Q: What is the target?

A: It is hexitol phosphatase B from Streptosporangiales, or possibly one domain of that protein.

Q: Here is the target sequence: MTSATGLQAVLFDMDGLLIDSERLWLAVEHEVMARLGGEWSEEHQHDLVGGSLDRAVAYMLELSGSDVPPARVGEWLLAGMAEQLGAGVPLLPGAKELLAEVRAAGVPAALVSSSHRRLIEPVLDAIGREHFAVTVAGDEVARTKPDPEPYLTAAARLGADPRRCVVLEDSPNGLAAAEAAGCRTVAVPGVLPVPAAPGRTVVASLREVDLAFLAALGA

And here is the starting design, an 87-residue minibinder: SEREQLIALIKAEIDALIGMGKFLILRAESWEEARKRAEKGKKRGEASEKAEKNARQARKSFMANRVLFKMQAELVRELLEELAASS

Predicted structure:
Amino acid sequence: MTSATGLQAVLFDMDGLLIDSERLWLAVEHEVMARLGGEWSEEHQHDLVGGSLDRAVAYMLELSGSDVPPARVGEWLLAGMAEQLGAGVPLLPGAKELLAEVRAAGVPAALVSSSHRRLIEPVLDAIGREHFAVTVAGDEVARTKPDPEPYLTAAARLGADPRRCVVLEDSPNGLAAAEAAGCRTVAVPGVLPVPAAPGRTVVASLREVDLAFLAALGA
Amino acid sequence: SEREQLIALIKAEIDALIGMGKFLILRAESWEEARKRAEKGKKRGEASEKAEKNARQARKSFMANRVLFKMQAELVRELLEELAASS
């Protein structure tokens, strides 16, 4: 049921917003680089902030000098990350509470991620699939963030007007996607700073966000 | 509109390209400093494996970041062509 105050849906990013996936990626990246004969560090991981799997693969192959086919490196990264997520999904502070509140209020929610479906599935198992009426994976769209397609797809599947949706995001690319889709945004910045902008609200943590906060933005 | 959405996307990708360019410059400067340090050691007869390893690692980091910059620049080029072809 859509709210009479205008909030029709809440659209959630996954990585860096609901789950602390960067730590898990670091472990996977170390292992893959070791297979490639190279070294890996947090500084290397930071070079990839906001990047895609394809960019990570190209970066790692160049850094290592390896001739392993890019598709194989990509599979190693995905398989390693799926294994890490299967062993435990680290939720960020406030994520569990906000998801529960949105669901209890009957406001439709979607999960919108640049991650492959293979990676989203164990997260859904851990969080509870009942929280999301719609999920959109990165390999299920023609253009990923910062293109608006992922958020437009989610809104359309929910039957919601993007202008009546609130998006929660941690990254400049994700915020650009949501704002290009016409959504109002709540930025919970991760590694990269996020400046103020019209239609964008910046908070330090999901702990600062409750349903009343979102409803006021969606009006 | 579709055209307004494309313009917003192009802006975001150009902003990313600018940031990547700034980062690439920092990596080039780090490589040059590491290279100078290694050469200084050789002139003094104090060549060290650590200084030469640091220069090799700095070079590799620069080359890898150059790949990221090139991929982003190509993306921006493609989007600009799409805008130019739109009516």
């Amino acid at each position: 049921m859509t709210s009479a105050t205008g909030l029709q849906a809440v659209l959630f990013d996954m990585d860096g917003l609901l789950i602390d996936s960067e730590r898990l990626w670091l472990a996977v990246e170390h292992e893959v680089m070791a297979r490639l004969g190279g070294e890996w560090s947090e500084e290397h991981q930071h070079d990839l902030v906001g990047g895609s799997l394809d960019r990570a693969v190209a970066y790692m192959l160049e850094l290592s000098g390896s001739d392993v086919p890019p598709a194989r490196v990509g599979e190693w990264l995905l398989a390693g990350m799926a294994e890490q997520l299967g062993a435990g999904v680290p939720l960020l502070p406030g994520a569990k509470e906000l998801l529960a509140e949105v669901r209890a209020a009957g406001v439709p929610a979607a999960l919108v991620s640049s991650s492959h479906r293979r990676l989203i599935e164990p997260v859904l198992d851990a969080i509870g699939r009942e929280h999301f009426a719609v999920t959109v994976a990165g390999d299920e769209v023609a253009r990923t963030k910062p293109d608006p397609e992922p958020y437009l797809t989610a809104a359309a599947r929910l039957g919601a007007d993007p202008r009546r949706c609130v998006v929660l995001e941690d990254s400049p690319n994700g915020l650009a996607a949501a704002e290009a889709a016409g959504c109002r945004t709540v930025a919970v910045p991760g590694v990269l700073p996020v400046p103020a902008a019209p239609g964008r609200t910046v908070v330090a943590s999901l702990r600062e966000v409750d349903l009343a906060f979102l409803a006021a933005l969606g009006a | 509109s579709e055209r307004e959405q494309l313009i917003a996307l192009i802006k975001a990708e150009i902003d990313a390209l600018i940031g990547m360019g700034k980062f690439l410059i920092l990596r080039a400067e780090s490589w040059e400093e590491a290279r100078k340090r290694a050469e200084k050691g050789k002139k003094r007869g104090e060549a060290s494996e650590k200084a030469e390893k640091n220069a090799r690692q700095a070079r590799k980091s620069f080359m890898a970041n150059r790949v990221l910059f090139k991929m982003q620049a190509e993306l921006v080029r493609e989007l600009l062509e799409e805008l130019a072809a739109s009516s």

Where does it sit on the target?

A: All structures and binding outcomes here are computed predictions, not measurements. The binder lays two helices across a mostly helical site. Helix 1 touches target P146, D147 and D47. Helix 2 covers target L48, R55, A58, Y59, E62 and L63, hydrogen-bonds to D47 and R55, and forms salt bridges with E39 and R143 in the target's loops. Each mutant is compared with the parent, meaning the best design so far, and every mutation is in the binder.

Q: What does M to S at position 71 do?

A: Binder M71, in helix 2, rests against target R55 and A58. Predicted affinity decreases sharply with serine, and no reliable bound arrangement emerges. Serine is probably too short and polar to replace methionine's packing.

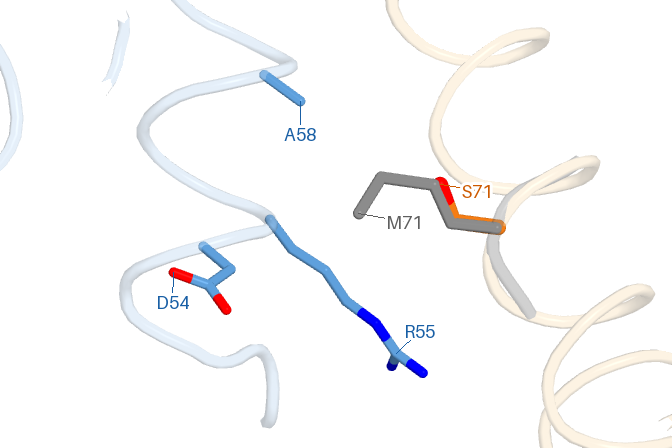
M to S at position 71, with the old side chain in gray, the new one in orange, and target D54, R55 and A58 in blue. These views use one predicted model apiece and draw its polar contacts as dashes; only those that persist from model to model count as bonds in the text.

Q: And L to K at position 68?

A: Binder L68, a turn away, nestles among target L48, R55 and Y59. The mutation is predicted to impair binding severely, leaving no convincing complex. Lysine would bring a charge into a largely nonpolar contact, beside an already positive arginine, which may explain the loss.

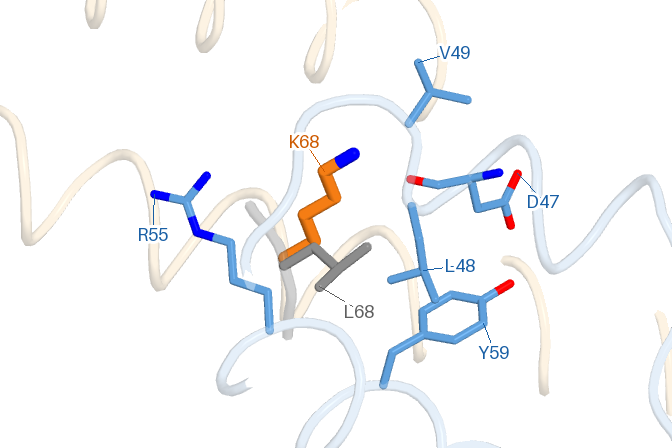
L to K at position 68, with target L48, R55 and Y59.

Q: What about S to D at position 48 together with K to R at position 60?

A: Binder S48 lies in a loop with no consistent target contact, and K60 in helix 2 only grazes target L63. Predicted affinity decreases greatly, and the binder cannot be placed with confidence. Such sparse contacts do not explain the result, and neither mutation can be singled out.

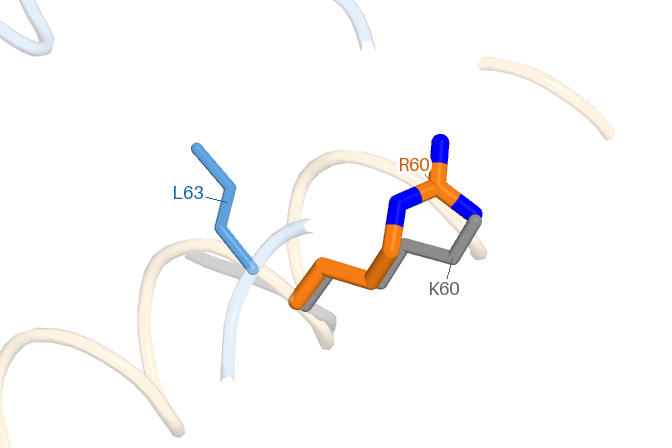
K to R at position 60, with target L63.

Q: How about K to F at position 60 with A to M at position 64?

A: While binder K60 just brushes target L63, A64 sits snugly against target Y59, E62 and L63. This pair is predicted to impair binding badly, with no dependable pose. Methionine may be too large for the space alanine occupies, though the phenylalanine could also be responsible.

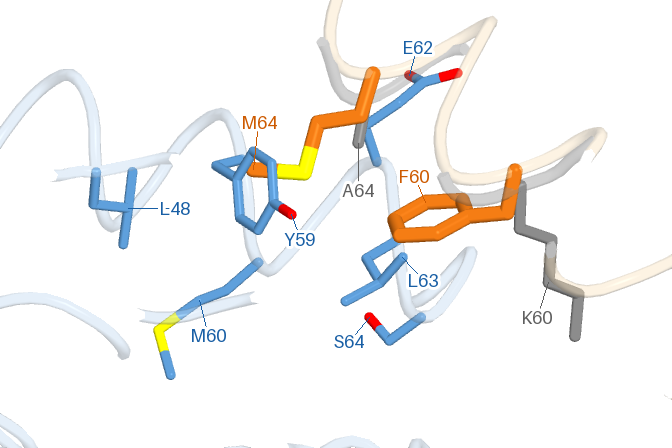
K to F at position 60 and A to M at position 64, with target Y59, E62 and L63.

Q: What happens with M to D at position 20?

A: Binder M20, in helix 1, has no lasting contact with the target. Predicted affinity increases greatly, and this mutant becomes the parent. D20 forms a salt bridge with target R55. Elsewhere, binder S61 gains a hydrogen bond to target H44, while binder Q72 loses its bond to R55. The likely benefit is that an unengaged nonpolar side chain gives way to a charged partner for the arginine.

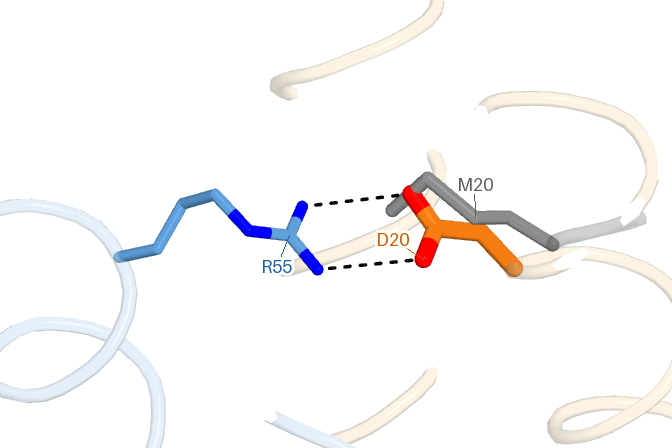
M to D at position 20, with target R55.

Q: And N to A at position 65?

A: Binder N65, in helix 2, lies against target D47 and hydrogen-bonds to it. Alanine is predicted to impair binding severely, and no credible complex appears. A methyl group cannot donate a hydrogen bond, so the aspartate probably loses an important partner.

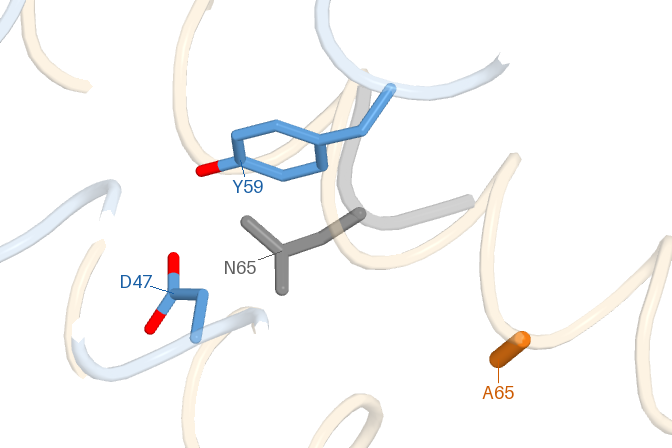
N to A at position 65, with target D47 and Y59.

Q: What comes of A to Y at position 12 plus D to E at position 20?

A: In helix 1, binder A12 touches target P146, and D20 pairs with target R55. Predicted affinity decreases. Y12 keeps the proline contact, reaches target N173 and A176, and hydrogen-bonds to N173, including its backbone. E20 retains the salt bridge, and binder R27 gains one with target E43. However, binder E13 leaves target P146, and binder S61 loses its bond to target H44. The larger side chains may shift the binder's seating, but their effects cannot be separated. New contacts alone do not guarantee a better design.

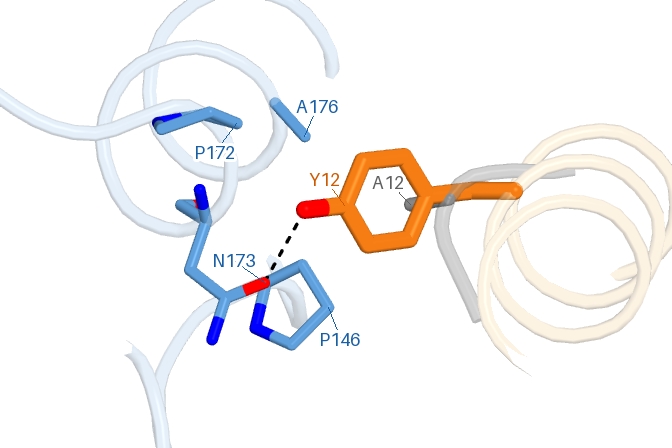
A to Y at position 12, with target P146, N173 and A176.

Q: How does F to I at position 23 fare?

A: Binder F23, in helix 1, leans on target H46 and D47. The mutation is predicted to improve binding and is carried forward alongside D20. I23 keeps only the D47 contact, while binder R27 now packs against target E43 and forms a salt bridge with it. Removing the bulky ring plausibly lets that arginine, one turn along, settle closer.

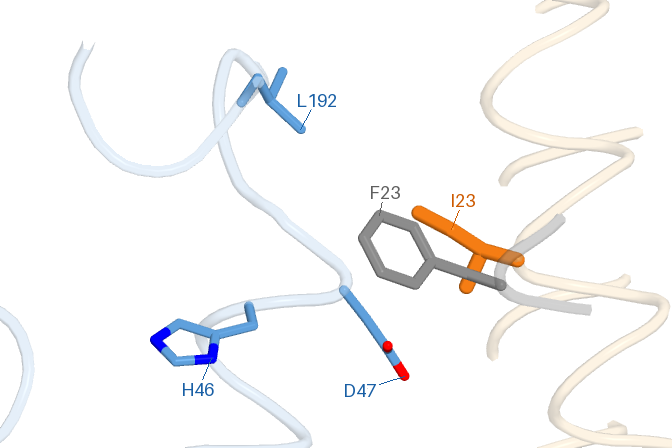
F to I at position 23, with target H46, D47 and L192.

Q: What about L to F at position 68?

A: In this parent, binder L68 contacts target L48, R55 and Y59, with a backbone hydrogen bond to R55. Predicted affinity decreases steeply, and the binder's placement becomes uncertain. Being hydrophobic is apparently not enough, as a broad, rigid ring may not fit where leucine does.

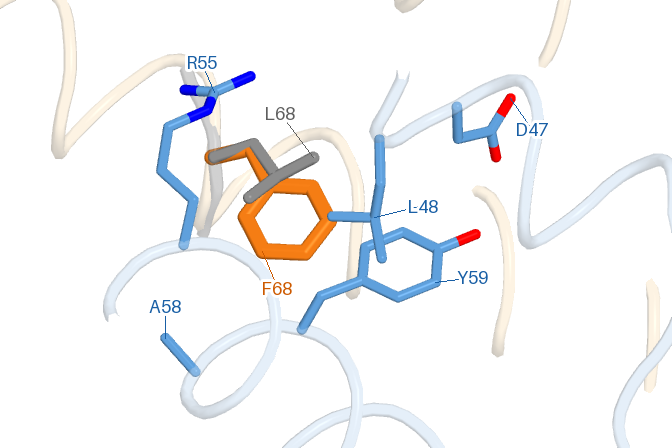
L to F at position 68, with target L48, R55, A58 and Y59.

Q: And S to N at position 61?

A: Binder S61, in helix 2, hydrogen-bonds to target H44. Predicted affinity is essentially unchanged, so the parent stays. N61 makes the same bond, although binder N65 loses its packing against target D47. Either small polar side chain seems able to serve the histidine.

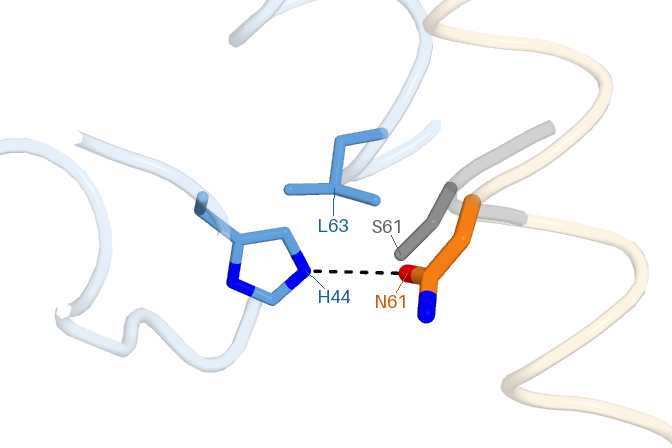
S to N at position 61, with target H44 and L63.

Q: What does N to H at position 65 do?

A: The parent's N65 both touches target D47 and hydrogen-bonds to it. Histidine is predicted to impair binding greatly. H65 still lies against the aspartate, but the hydrogen bond is gone. Since the previous mutant tolerates losing the packing, the bond looks like the more valuable interaction.

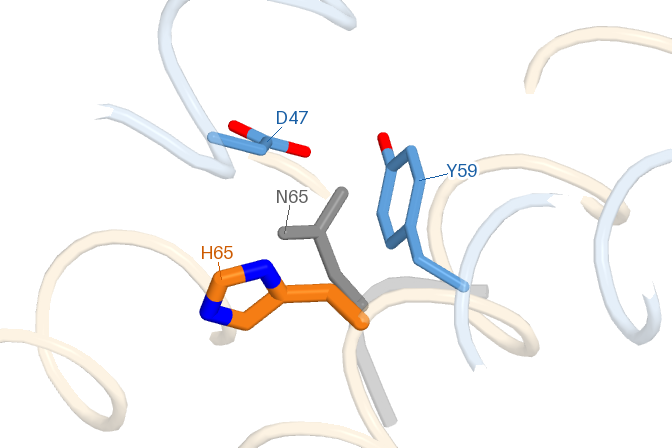
N to H at position 65, with target D47 and Y59.

Q: And N to A at position 65, now that the parent carries I23?

A: Binder N65 has the same contacts with target D47 as before. Once again predicted affinity decreases sharply, with no trustworthy pose. The change in helix 1 evidently cannot compensate for removing the amide.

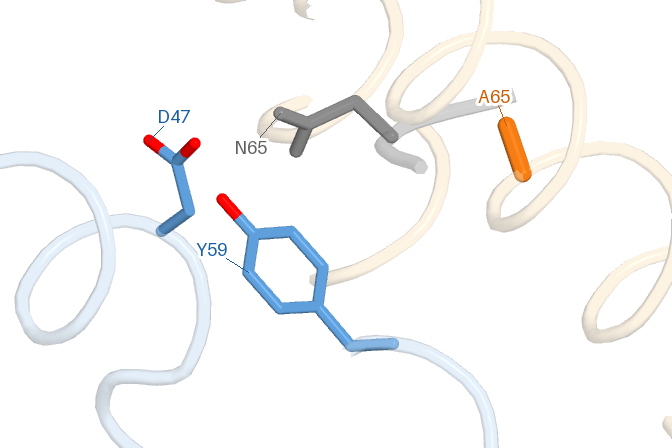
N to A at position 65, with target D47 and Y59.

Q: What happens with R to E at position 27?

A: Binder R27, in helix 1, forms salt bridges with target E43 and D47 and also packs against E43. Reversing its charge is predicted to impair binding severely, and no well-defined complex results. Glutamate would face acidic side chains, probably turning attraction into repulsion.

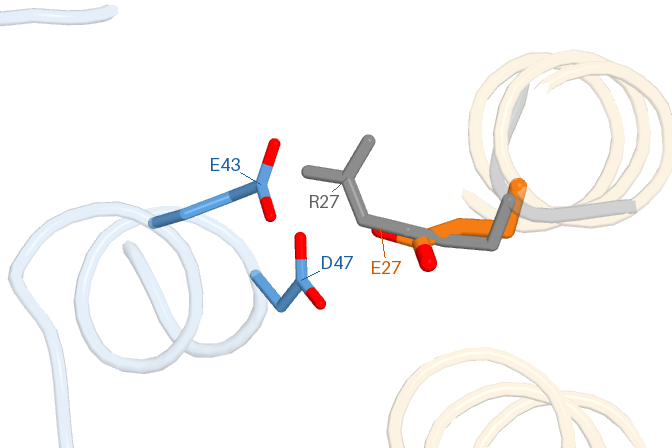
R to E at position 27, with target E43 and D47.

Q: How about Q to W at position 72?

A: Binder Q72, in helix 2, makes only glancing contact with target R55 in this parent. Predicted affinity decreases greatly, and the binder has no reliable placement. That faint contact explains little, but tryptophan's bulk might crowd the arginine, which binder D20, L68 and M71 all engage.

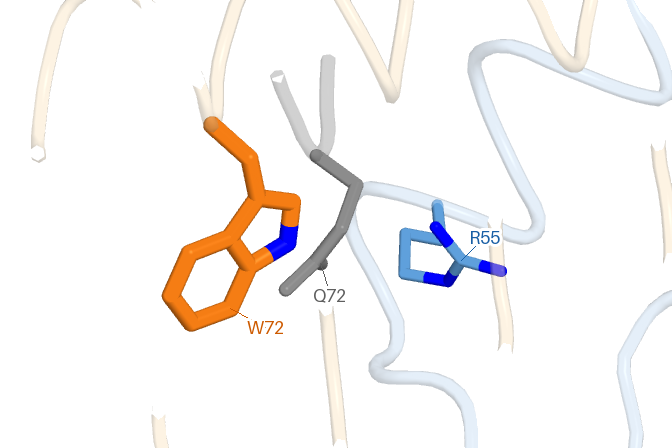
Q to W at position 72, with target R55.

Q: And L to D at position 68?

A: Binder L68 still sits among target L48, R55 and Y59. Aspartate is predicted to impair binding badly, without a convincing bound structure. Although it could in principle pair with the arginine, it probably cannot replace the nonpolar packing. Together with the lysine and phenylalanine results, this suggests that both leucine's shape and its hydrophobicity matter.

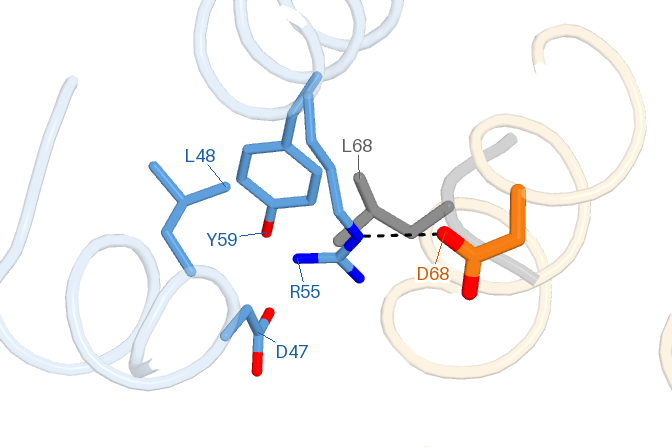
L to D at position 68, with target L48, R55 and Y59.

Q: What comes of A to N at position 16 with M to K at position 63?

A: Binder A16, in helix 1, makes no consistent target contact, and M63, in helix 2, skims target E62. Predicted affinity increases, and both mutations join the parent. N16 hydrogen-bonds to target N173, and K63 packs against target E62. The amide's longer reach may help, as may a positive charge near the glutamate, although no salt bridge appears there. Neither mutation can take the credit alone.

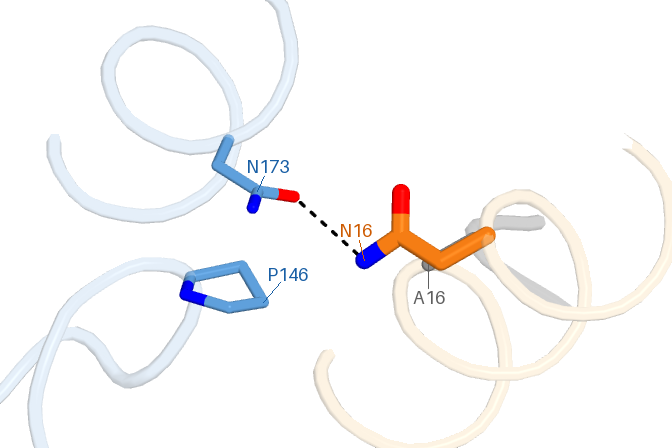
A to N at position 16, with target P146 and N173.

Q: What about K to R at position 53 with Q to Y at position 57?

A: Both lie in helix 2, where binder K53 forms a salt bridge with target E39 and binder Q57 lightly brushes the same residue. The pair is predicted to impair binding severely, leaving the pose unresolved. Arginine preserves the charge, so its different geometry or the tyrosine's bulk may be at fault.

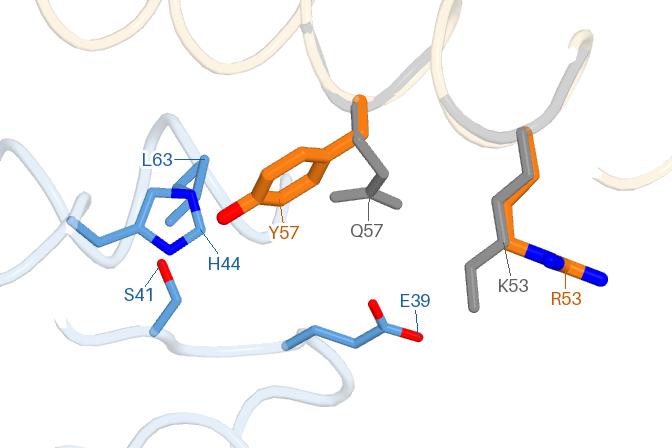
K to R at position 53 and Q to Y at position 57, with target E39, S41 and H44.

Q: And D to A at position 20 with L to N at position 79?

A: Binder D20 holds its salt bridge to target R55, while L79, in helix 2, scarcely reaches target R143. Predicted affinity decreases sharply, and the binder adopts a different pose. There, A20 just grazes target A87, and binder N79 has no stable contact. Losing the salt bridge is a likely cause, given the earlier gain from aspartate alone, but the mutation at position 79 may contribute.

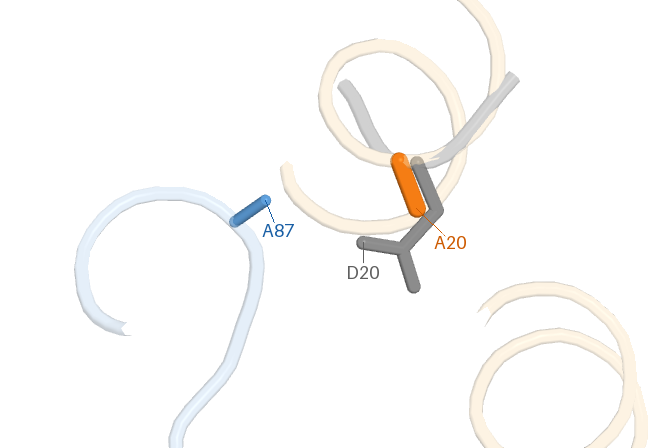
D to A at position 20, with target A87.

Q: Which design ranks best overall?

A: It combines M to D at position 20, F to I at position 23, A to N at position 16 and M to K at position 63. Its modelled interface is confident, and its predicted affinity is far higher than that of the starting design.

Its sequence is: SEREQLIALIKAEIDNLIGDGKILILRAESWEEARKRAEKGKKRGEASEKAEKNARQARKSFKANRVLFKMQAELVRELLEELAASS

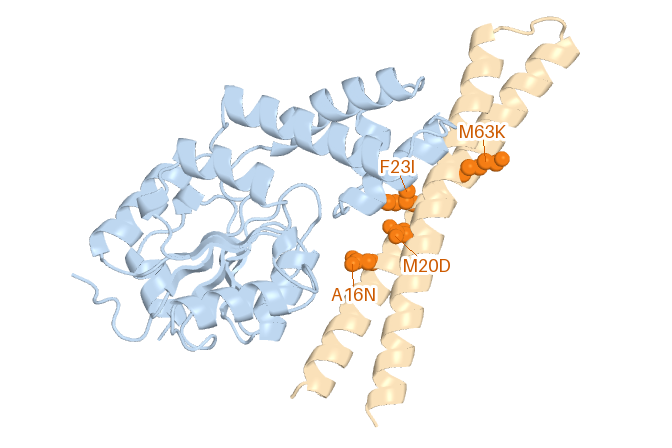
The whole final complex, with the target in pale blue, the binder in pale orange, and side chains that differ from the start as orange spheres.

Q: What does this target want from a binder?

A: The predictions favor a closely fitted nonpolar center on helix 2, with leucine at binder position 68 against target L48, R55 and Y59, methionine at 71, and probably a small residue at 64. Around it they favor matched polar partners: aspartate at 20 for target R55, arginine at 27 for target E43 and D47, and asparagine at 65 to hydrogen-bond with D47. Isoleucine is preferred over phenylalanine at binder position 23, asparagine at 16 and lysine at 63 are favored as a pair, and position 61 accepts serine or asparagine.

They disfavor charge or an aromatic ring at binder position 68, serine at 71, an acid at 27, tryptophan at 72, and loss of the hydrogen bond at 65. They also suggest caution with bulky residues at positions 12, 57 and 60, though that evidence comes only from paired mutations.